Researcher: The target is thioredoxin, with this sequence: MESFKDVISSGQLVLVDFYATWCGPCKTMHPVLLELKQRLGEQIRILKIDVDKYQNTAAEYRIQSVPTLMLFRNGQMLWRQSGALPLNALLQQVQAHL

The starting design is an 87-residue minibinder: GISKSVEEDLERHARKFAEKYGLDFEKVKEIFEKILEKAEEFELDDYTIKGEAYDKEENIILMITLSKKDGDFEIAYYISLPKKLKQ

Backbone model:
């Protein structure tokens, strides 16, 4: 199985959702990310990082609140945002980097 | 209890998921049914399957993550389970 660093270093656009199971606002992202994936299909890959389970990765990216969304391509962070986002705001950011 | 349409869609998604990852269909179906009831994590073969349900007016969204025991990230699957049968 690929590592996290292998996936974000690919030429594919990768959206990473840092979350926690106790996080209410994180749950509001479920319908948003479902629709994002439906619209973009294979143009985007969606990964999740449970910050309680993968504490080293959360620390490496200095995650201080959840949800936090990050967008990667070719090993570079293109964008990050703390807090839940509505679909239109997220789609605007993702489309800017397609 | 869940509606018949939700259970039928859940079974269909569980079958596709099991086929994609070479997992036992009946066990994946049971895992999805339990996740629909409450947020929970399960071990199946060398995978961890975790998820929760988000209840919306017209559908239930099942968020499923898949990871390997030695992995460092999760793959996200968002499944829409309509509360009414499609016309």

How does it sit on the target?

Modeller: All structures and outcomes here are computed predictions, untested by experiment. The binder lays a sheet against the target, its E74 pairing backbones with target K48. Binder E52, Y54, I61, M63 and Y78 cover the helix around target H30. Binder K50 and E41 form salt bridges with target D50 and K53, respectively, while the loop carrying binder F73 rests against the target's N-terminal residues.

Researcher: Would K50→R/I61→L/Y78→R be expected to raise or lower binding?

Modeller: Lower it sharply, most likely. Originally, binder K50 bonds to target Y19 and D50, while I61 and Y78 cover target H30 and L34. Arginine may suit that partly hydrophobic patch poorly, but this candidate cannot be placed reliably, so its contacts are unknown.

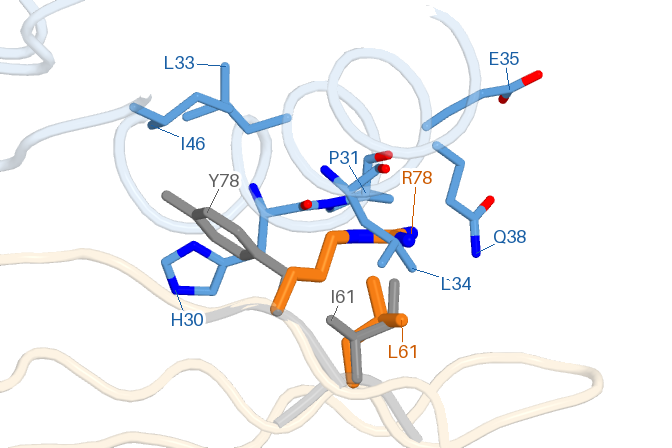
Y78→R and I61→L overlaid on the earlier pose near target H30, P31 and L34, with old side chains gray, new ones orange and target residues blue. Only one of the repeated predictions is pictured each time, with dashes for its possible hydrogen bonds; the text goes by what most predictions agree on, which may be fewer bonds.

Researcher: Does K68→E/F73→A enhance binding?

Modeller: No, it greatly reduces predicted binding. Binder position 68 still touches target M1, but the loop alanine reaches only target F4, where phenylalanine also covered M1, S3, V7 and L47. Polar bonds to target D50 and H30 disappear too, so the damage may extend beyond the loop.

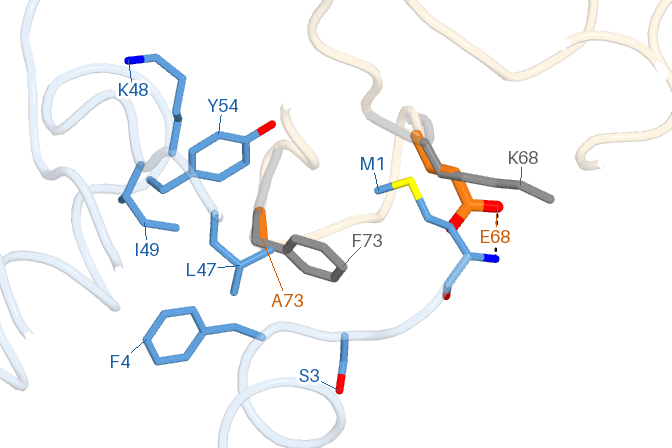
F73→A and K68→E near target M1, F4 and L47.

Researcher: What does E41→G/Y54→W/T65→D do to complex formation?

Modeller: Complex formation is predicted to be disfavoured. Binder D65 gains a salt bridge to target K48, but glycine gives up the one to target K53. Tryptophan keeps target H30 and P31 while losing K27 and T28. The new charge pair apparently cannot cover the losses.

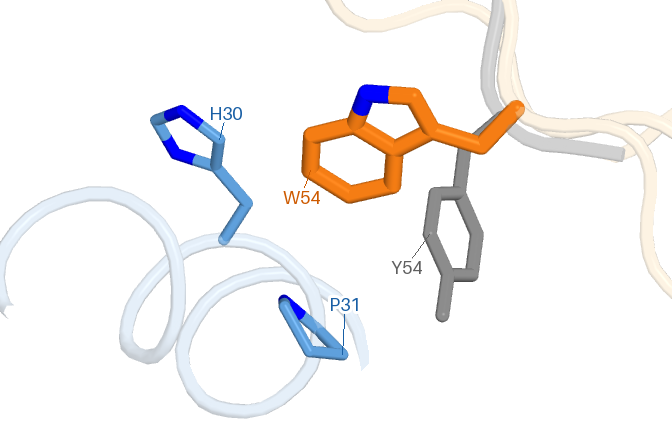
Y54→W beside target H30 and P31, with the old binder overlaid on the new pose.

Researcher: Is K50→R/F73→I/A76→V worse at binding than the running best?

Modeller: Yes, far worse in the prediction. Binder V76 adds a backbone hydrogen bond with target I46, and I73 retains some loop packing. However, binder R50 loses the bonds to target Y19 and D50 and sits near target K53, which may repel it.

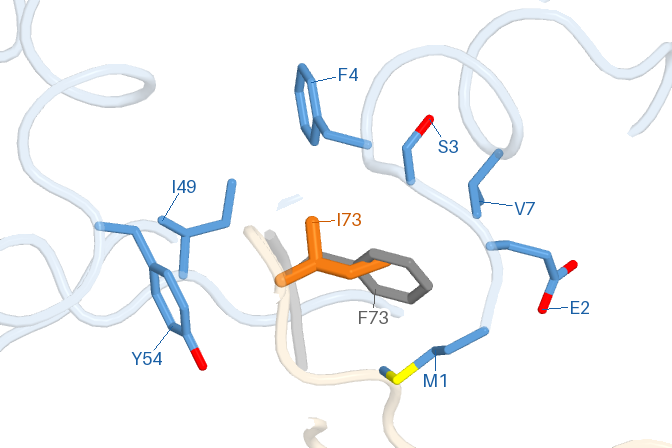
F73→I near target M1, F4 and V7.

Researcher: Does E52→M/L66→I/F73→G strengthen binding?

Modeller: No, predicted binding gets much weaker. Methionine cannot reproduce binder E52's hydrogen bond to target H30, glycine removes the loop's aromatic packing, and binder I66 only grazes target M1. The salt bridge to target D50 also goes, leaving several possible causes.

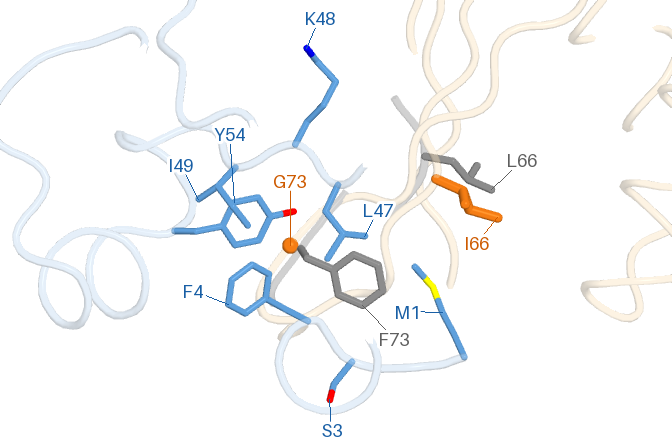
F73→G and L66→I near target M1, F4 and L47.

Researcher: Can M63→E/K68→R/F73→A be regarded as beneficial?

Modeller: No, it is predicted to be highly detrimental. Binder E63 replaces packing with polar bonds to target H30 and K48, while R68 stays against target M1. Alanine again shrinks the loop's contact, and binder E52 and K50 lose their bonds to target H30 and D50.

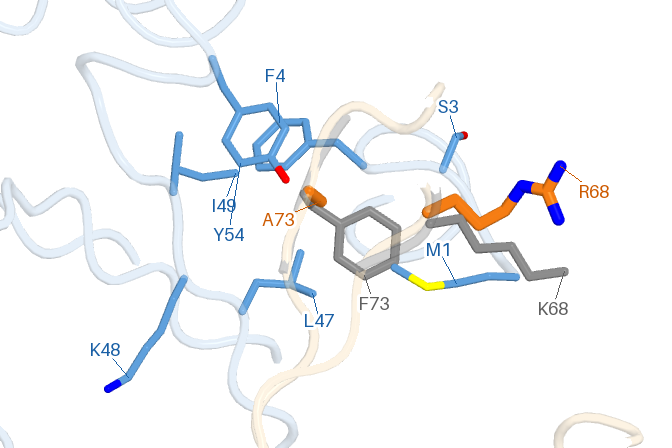
F73→A and K68→R near target M1, S3 and F4.

Researcher: Would S67→G/F73→G/S80→Y raise or lower binding?

Modeller: Raise it, most likely, making this the running best. On the binder's fourth strand, Y80 lies against target Q38, where serine only brushed target L34. Both glycines make little contact, but binder Y21 and L66 now meet target M1. Losing binder F73 is therefore tolerable in this combination, perhaps because neighbouring packing adjusts. No single substitution can take the credit.

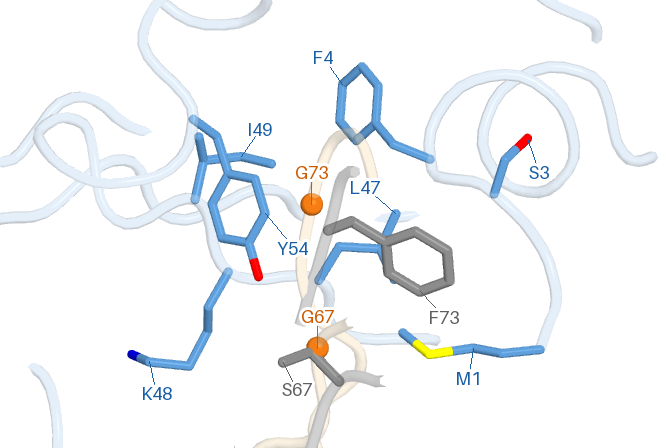
F73→G and S67→G near target M1, F4 and Y54.

Researcher: With those three carried forward, does L66→M/G67→V enhance binding?

Modeller: No, predicted binding falls steeply, with no dependable placement. In the running best, binder L66 rests on target M1 and G67 skims target M1 and Y54. A branched valine might crowd that spot, though the methionine could also contribute.

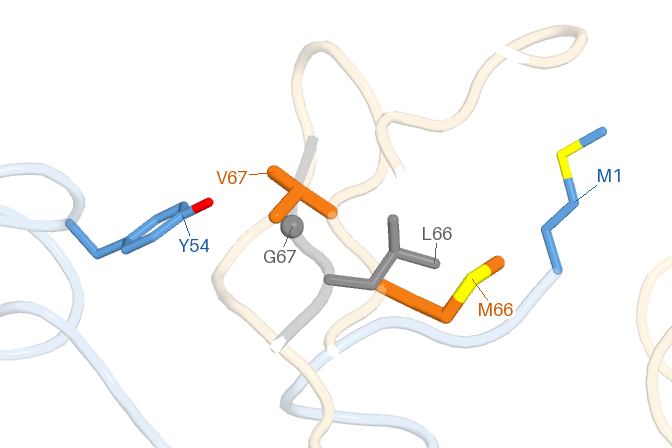
G67→V and L66→M near target M1 and Y54.

Researcher: How does M63→Q/K68→M/E74→M affect complex formation?

Modeller: It is predicted to be strongly disfavoured, and the new arrangement is uncertain. Beforehand, binder M63 touches target H30, K68 makes a backbone hydrogen bond to target Y54, and E74 hydrogen-bonds to target Y19. Methionine lacks the carboxylate for that last bond, which is one plausible cost.

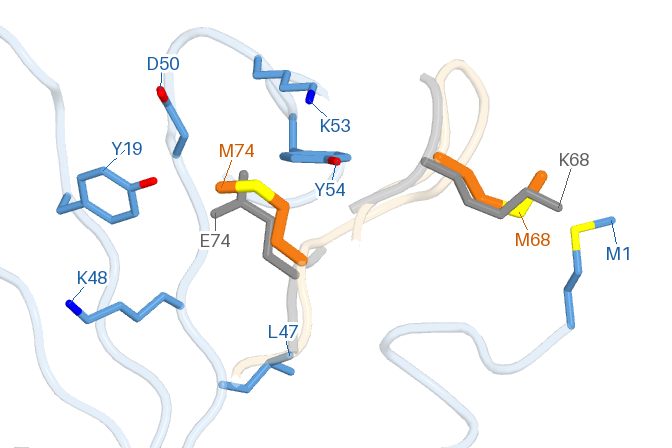
E74→M and K68→M near target Y19, K48 and Y54.

Researcher: Is Y21→M/E52→T worse than the running best?

Modeller: Yes, predicted binding is far worse. In the binder's first helix, M21 only brushes target M1, which tyrosine packed against. On the second strand, threonine loses glutamate's hydrogen bond to target H30, presumably for lack of reach.

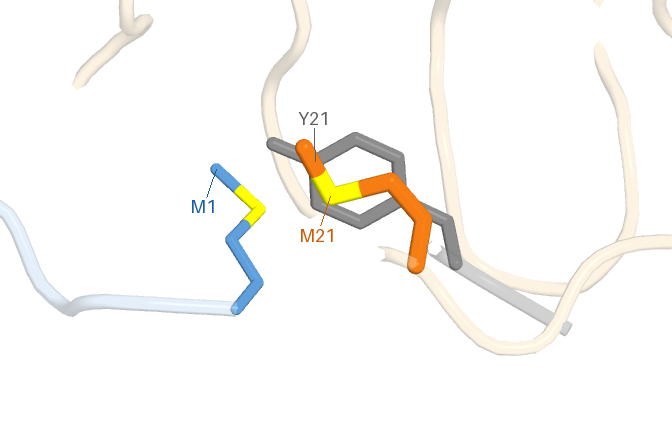
Y21→M beside target M1.

Researcher: Does E41→I/Y47→L/E74→V strengthen binding?

Modeller: No, binding is expected to weaken greatly. No trustworthy pose emerges, but hydrocarbon side chains cannot supply binder E41's salt bridge to target K53 or E74's hydrogen bond to target Y19. Leucine also replaces the binder ring resting on target M1.

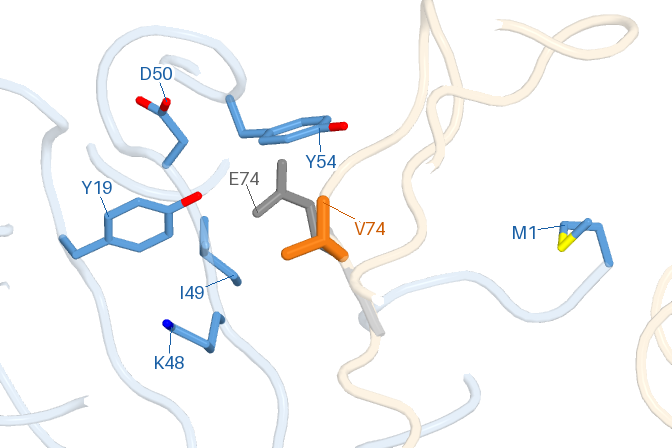
E74→V near target Y19, K48 and Y54.

Researcher: Is I61→A/L66→I/K86→L beneficial for engaging the target?

Modeller: No, it is predicted to be inconsequential, so the running best stays. Binder A61 still touches target L34, I66 loosens against target M1, and position 86 has no lasting contact either way. New bonds from binder K56 to target E35 and binder Y80 to the target L34 backbone may offset the lost packing.

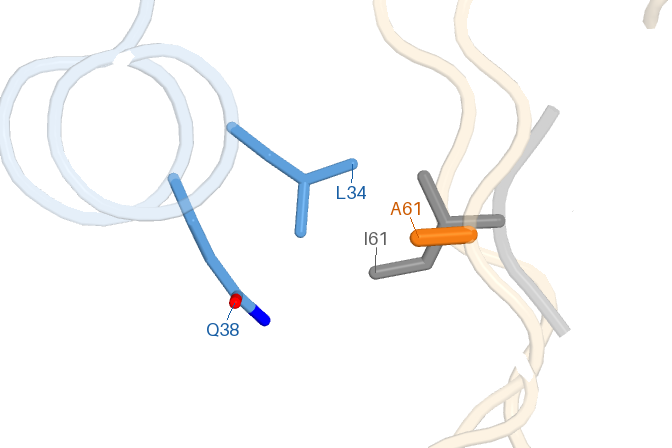
I61→A near target L34 and Q38.

Researcher: Would E52→A/Y54→H/E74→D raise or lower binding?

Modeller: Lower it greatly, most likely, leaving the pose unresolved. Alanine removes the group bonding to target H30, histidine puts a more polar ring where tyrosine met target L34, and aspartate may be too short to reach target Y19.

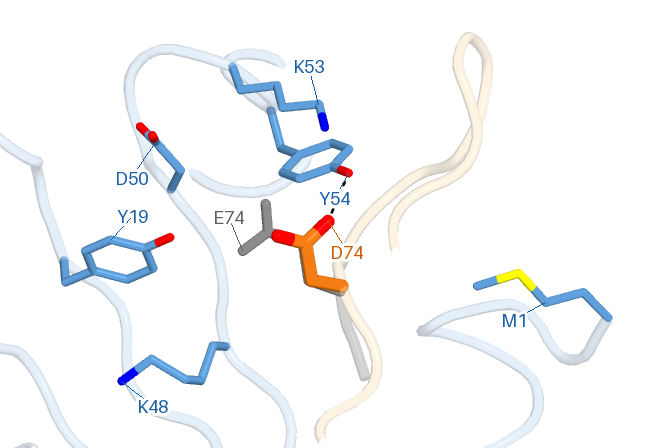
E74→D near target Y19, K48 and D50.

Researcher: Does Y54→F/N59→D enhance binding?

Modeller: Yes, it enhances predicted binding, and both substitutions join the running best. Binder F54 covers target H30, P31 and L34, where the preceding tyrosine met only L34. Dropping the hydroxyl plausibly lets the ring settle onto this largely nonpolar patch. Binder position 59 has no stable contact before or after, although an indirect contribution remains possible.

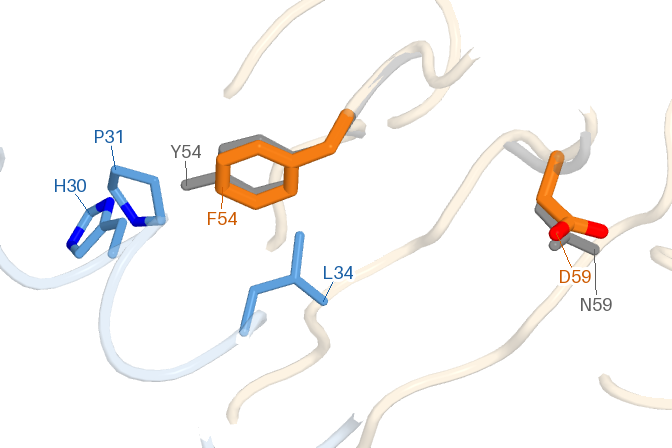
Y54→F and N59→D with target H30, P31 and L34.

Researcher: What is the outcome of K50→E/M63→E/K68→R for complex formation?

Modeller: It is predicted to be strongly disfavoured. Binder E50 and E63 gain salt bridges to target K53 and K48, but the former lysine's bonds to target Y19 and D50 vanish. Binder E52 loses its hydrogen bond to target H30, and position 68 its backbone bond to target Y54. The original network seems worth more than the new pairs.

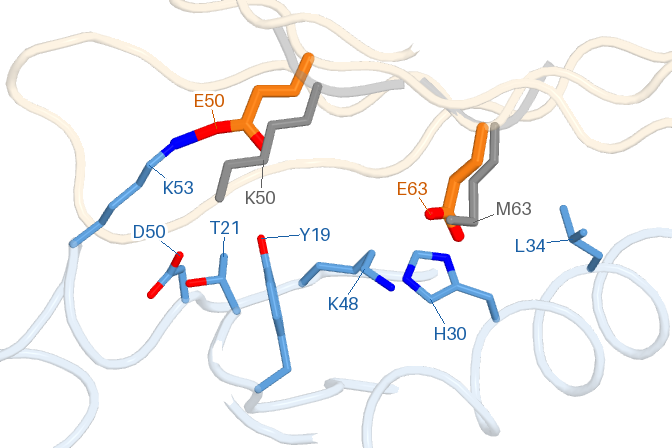
K50→E and M63→E near target Y19, H30, K48, D50 and K53.

Researcher: Is K38→E/M63→E worse at binding than the running best?

Modeller: Yes, far worse, as modelled. Binder position 38 makes no persistent contact either way. Binder E63 again bonds to target H30 and K48, while E52 loses its bond to target H30 and F54 leaves target P31. Glutamate may compete for the histidine that methionine simply rested against, though the charge reversal at binder 38 could matter too.

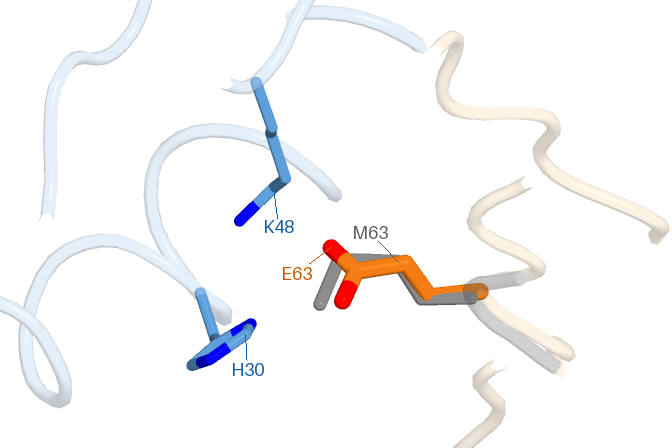
M63→E beside target H30 and K48.

Researcher: Does I2→P/S5→A/K56→R strengthen binding?

Modeller: No, predicted binding gets weaker. Binder R56 bonds to target E35 and Q38, where lysine only grazed L34, but binder K68 loses target M1 and Y54. Binder positions 2 and 5, in the first helix, have no steady partners. The contacts do not clearly explain this result.

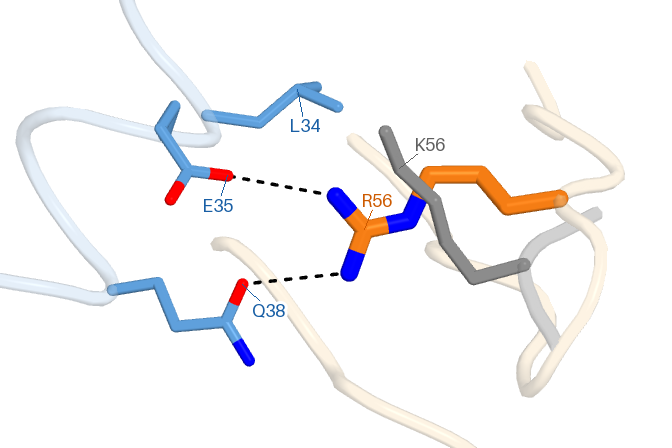
K56→R near target L34, E35 and Q38.

Researcher: Can T65→W/E74→D/Y78→N be considered beneficial?

Modeller: No, it is predicted to be very detrimental. Binder W65 adds target H30 to its contact with K48, but binder E52 and M63 lose their hold on that histidine, possibly through crowding. Binder D74 keeps its backbone pairing yet loses target Y19, and N78 gains a bond to the target L34 backbone but gives up target I46.

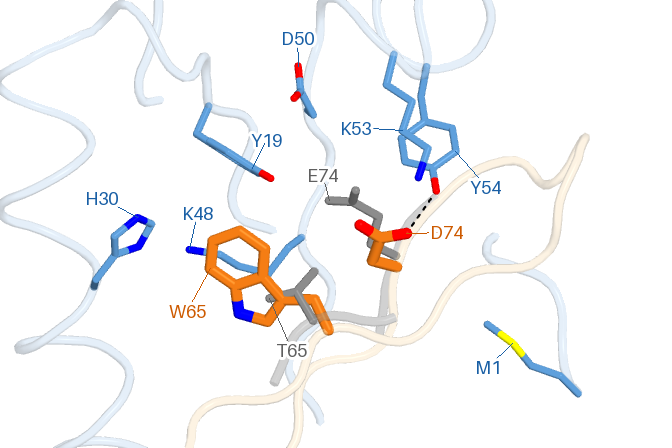
E74→D and T65→W near target Y19, H30 and K48.

Researcher: Would K50→E/L66→I raise or lower binding?

Modeller: Lower it substantially, most likely. Binder E50 loses lysine's bonds to target Y19 and D50, and I66 retains little contact with target M1. Since L66→I also appears in a neutral candidate, suspicion falls mainly on placing an acid near target D50.

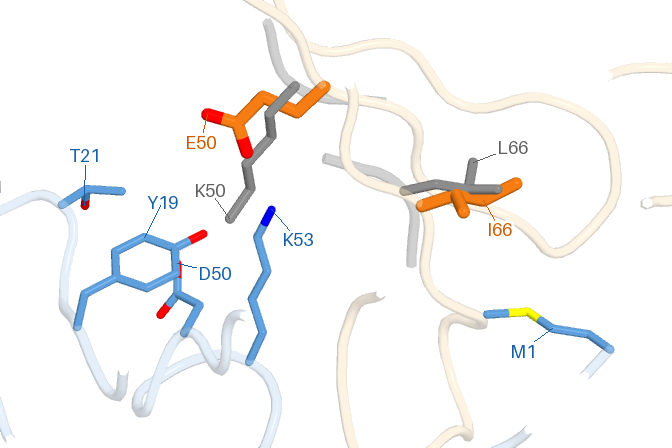
K50→E and L66→I near target M1, Y19 and D50.

Researcher: Which design is best overall?

Modeller: The one carrying Y54→F/N59→D/S67→G/F73→G/S80→Y: GISKSVEEDLERHARKFAEKYGLDFEKVKEIFEKILEKAEEFELDDYTIKGEAFDKEEDIILMITLGKKDGDGEIAYYIYLPKKLKQ

It is predicted to bind better than the start, with a confidently modelled interface.

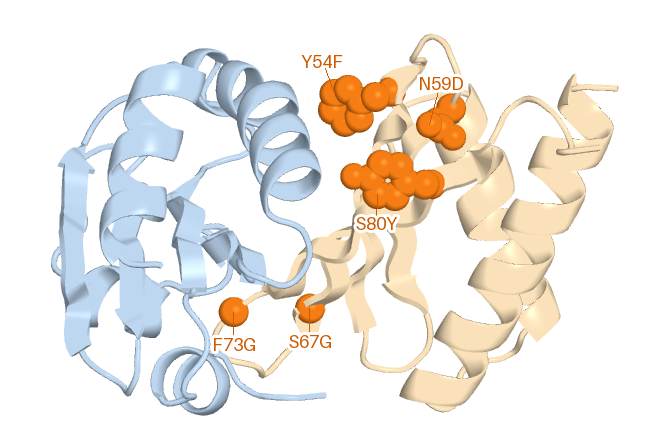
The final complex, with the target pale blue, the binder pale orange and side chains that differ from the start as orange spheres.

Researcher: What does this target want from a binder?

Modeller: The predictions favour a strand that pairs backbones with target K48 and I46 through binder positions 74 and 76. Around it, they favour long polar side chains: binder K50 for target Y19 and D50, binder E74 for target Y19, binder E52 for target H30, and binder E41 for target K53.

Along the target helix from H30 to Q38, they favour nonpolar and aromatic packing from binder F54, M63, Y78 and Y80, with some latitude at binder 61. Target M1 is covered by binder Y21, Y47, L66 and I75, alongside glycines at 67 and 73, although removing F73 succeeds only together with S67→G/S80→Y.

They disfavour candidates that replace binder K50, shorten or neutralise E52 or E74, or put an acid at 63. Because substitutions come in groups, these preferences are inferences, but extra salt bridges repeatedly fail to improve predicted binding when existing hydrogen bonds and packing are lost.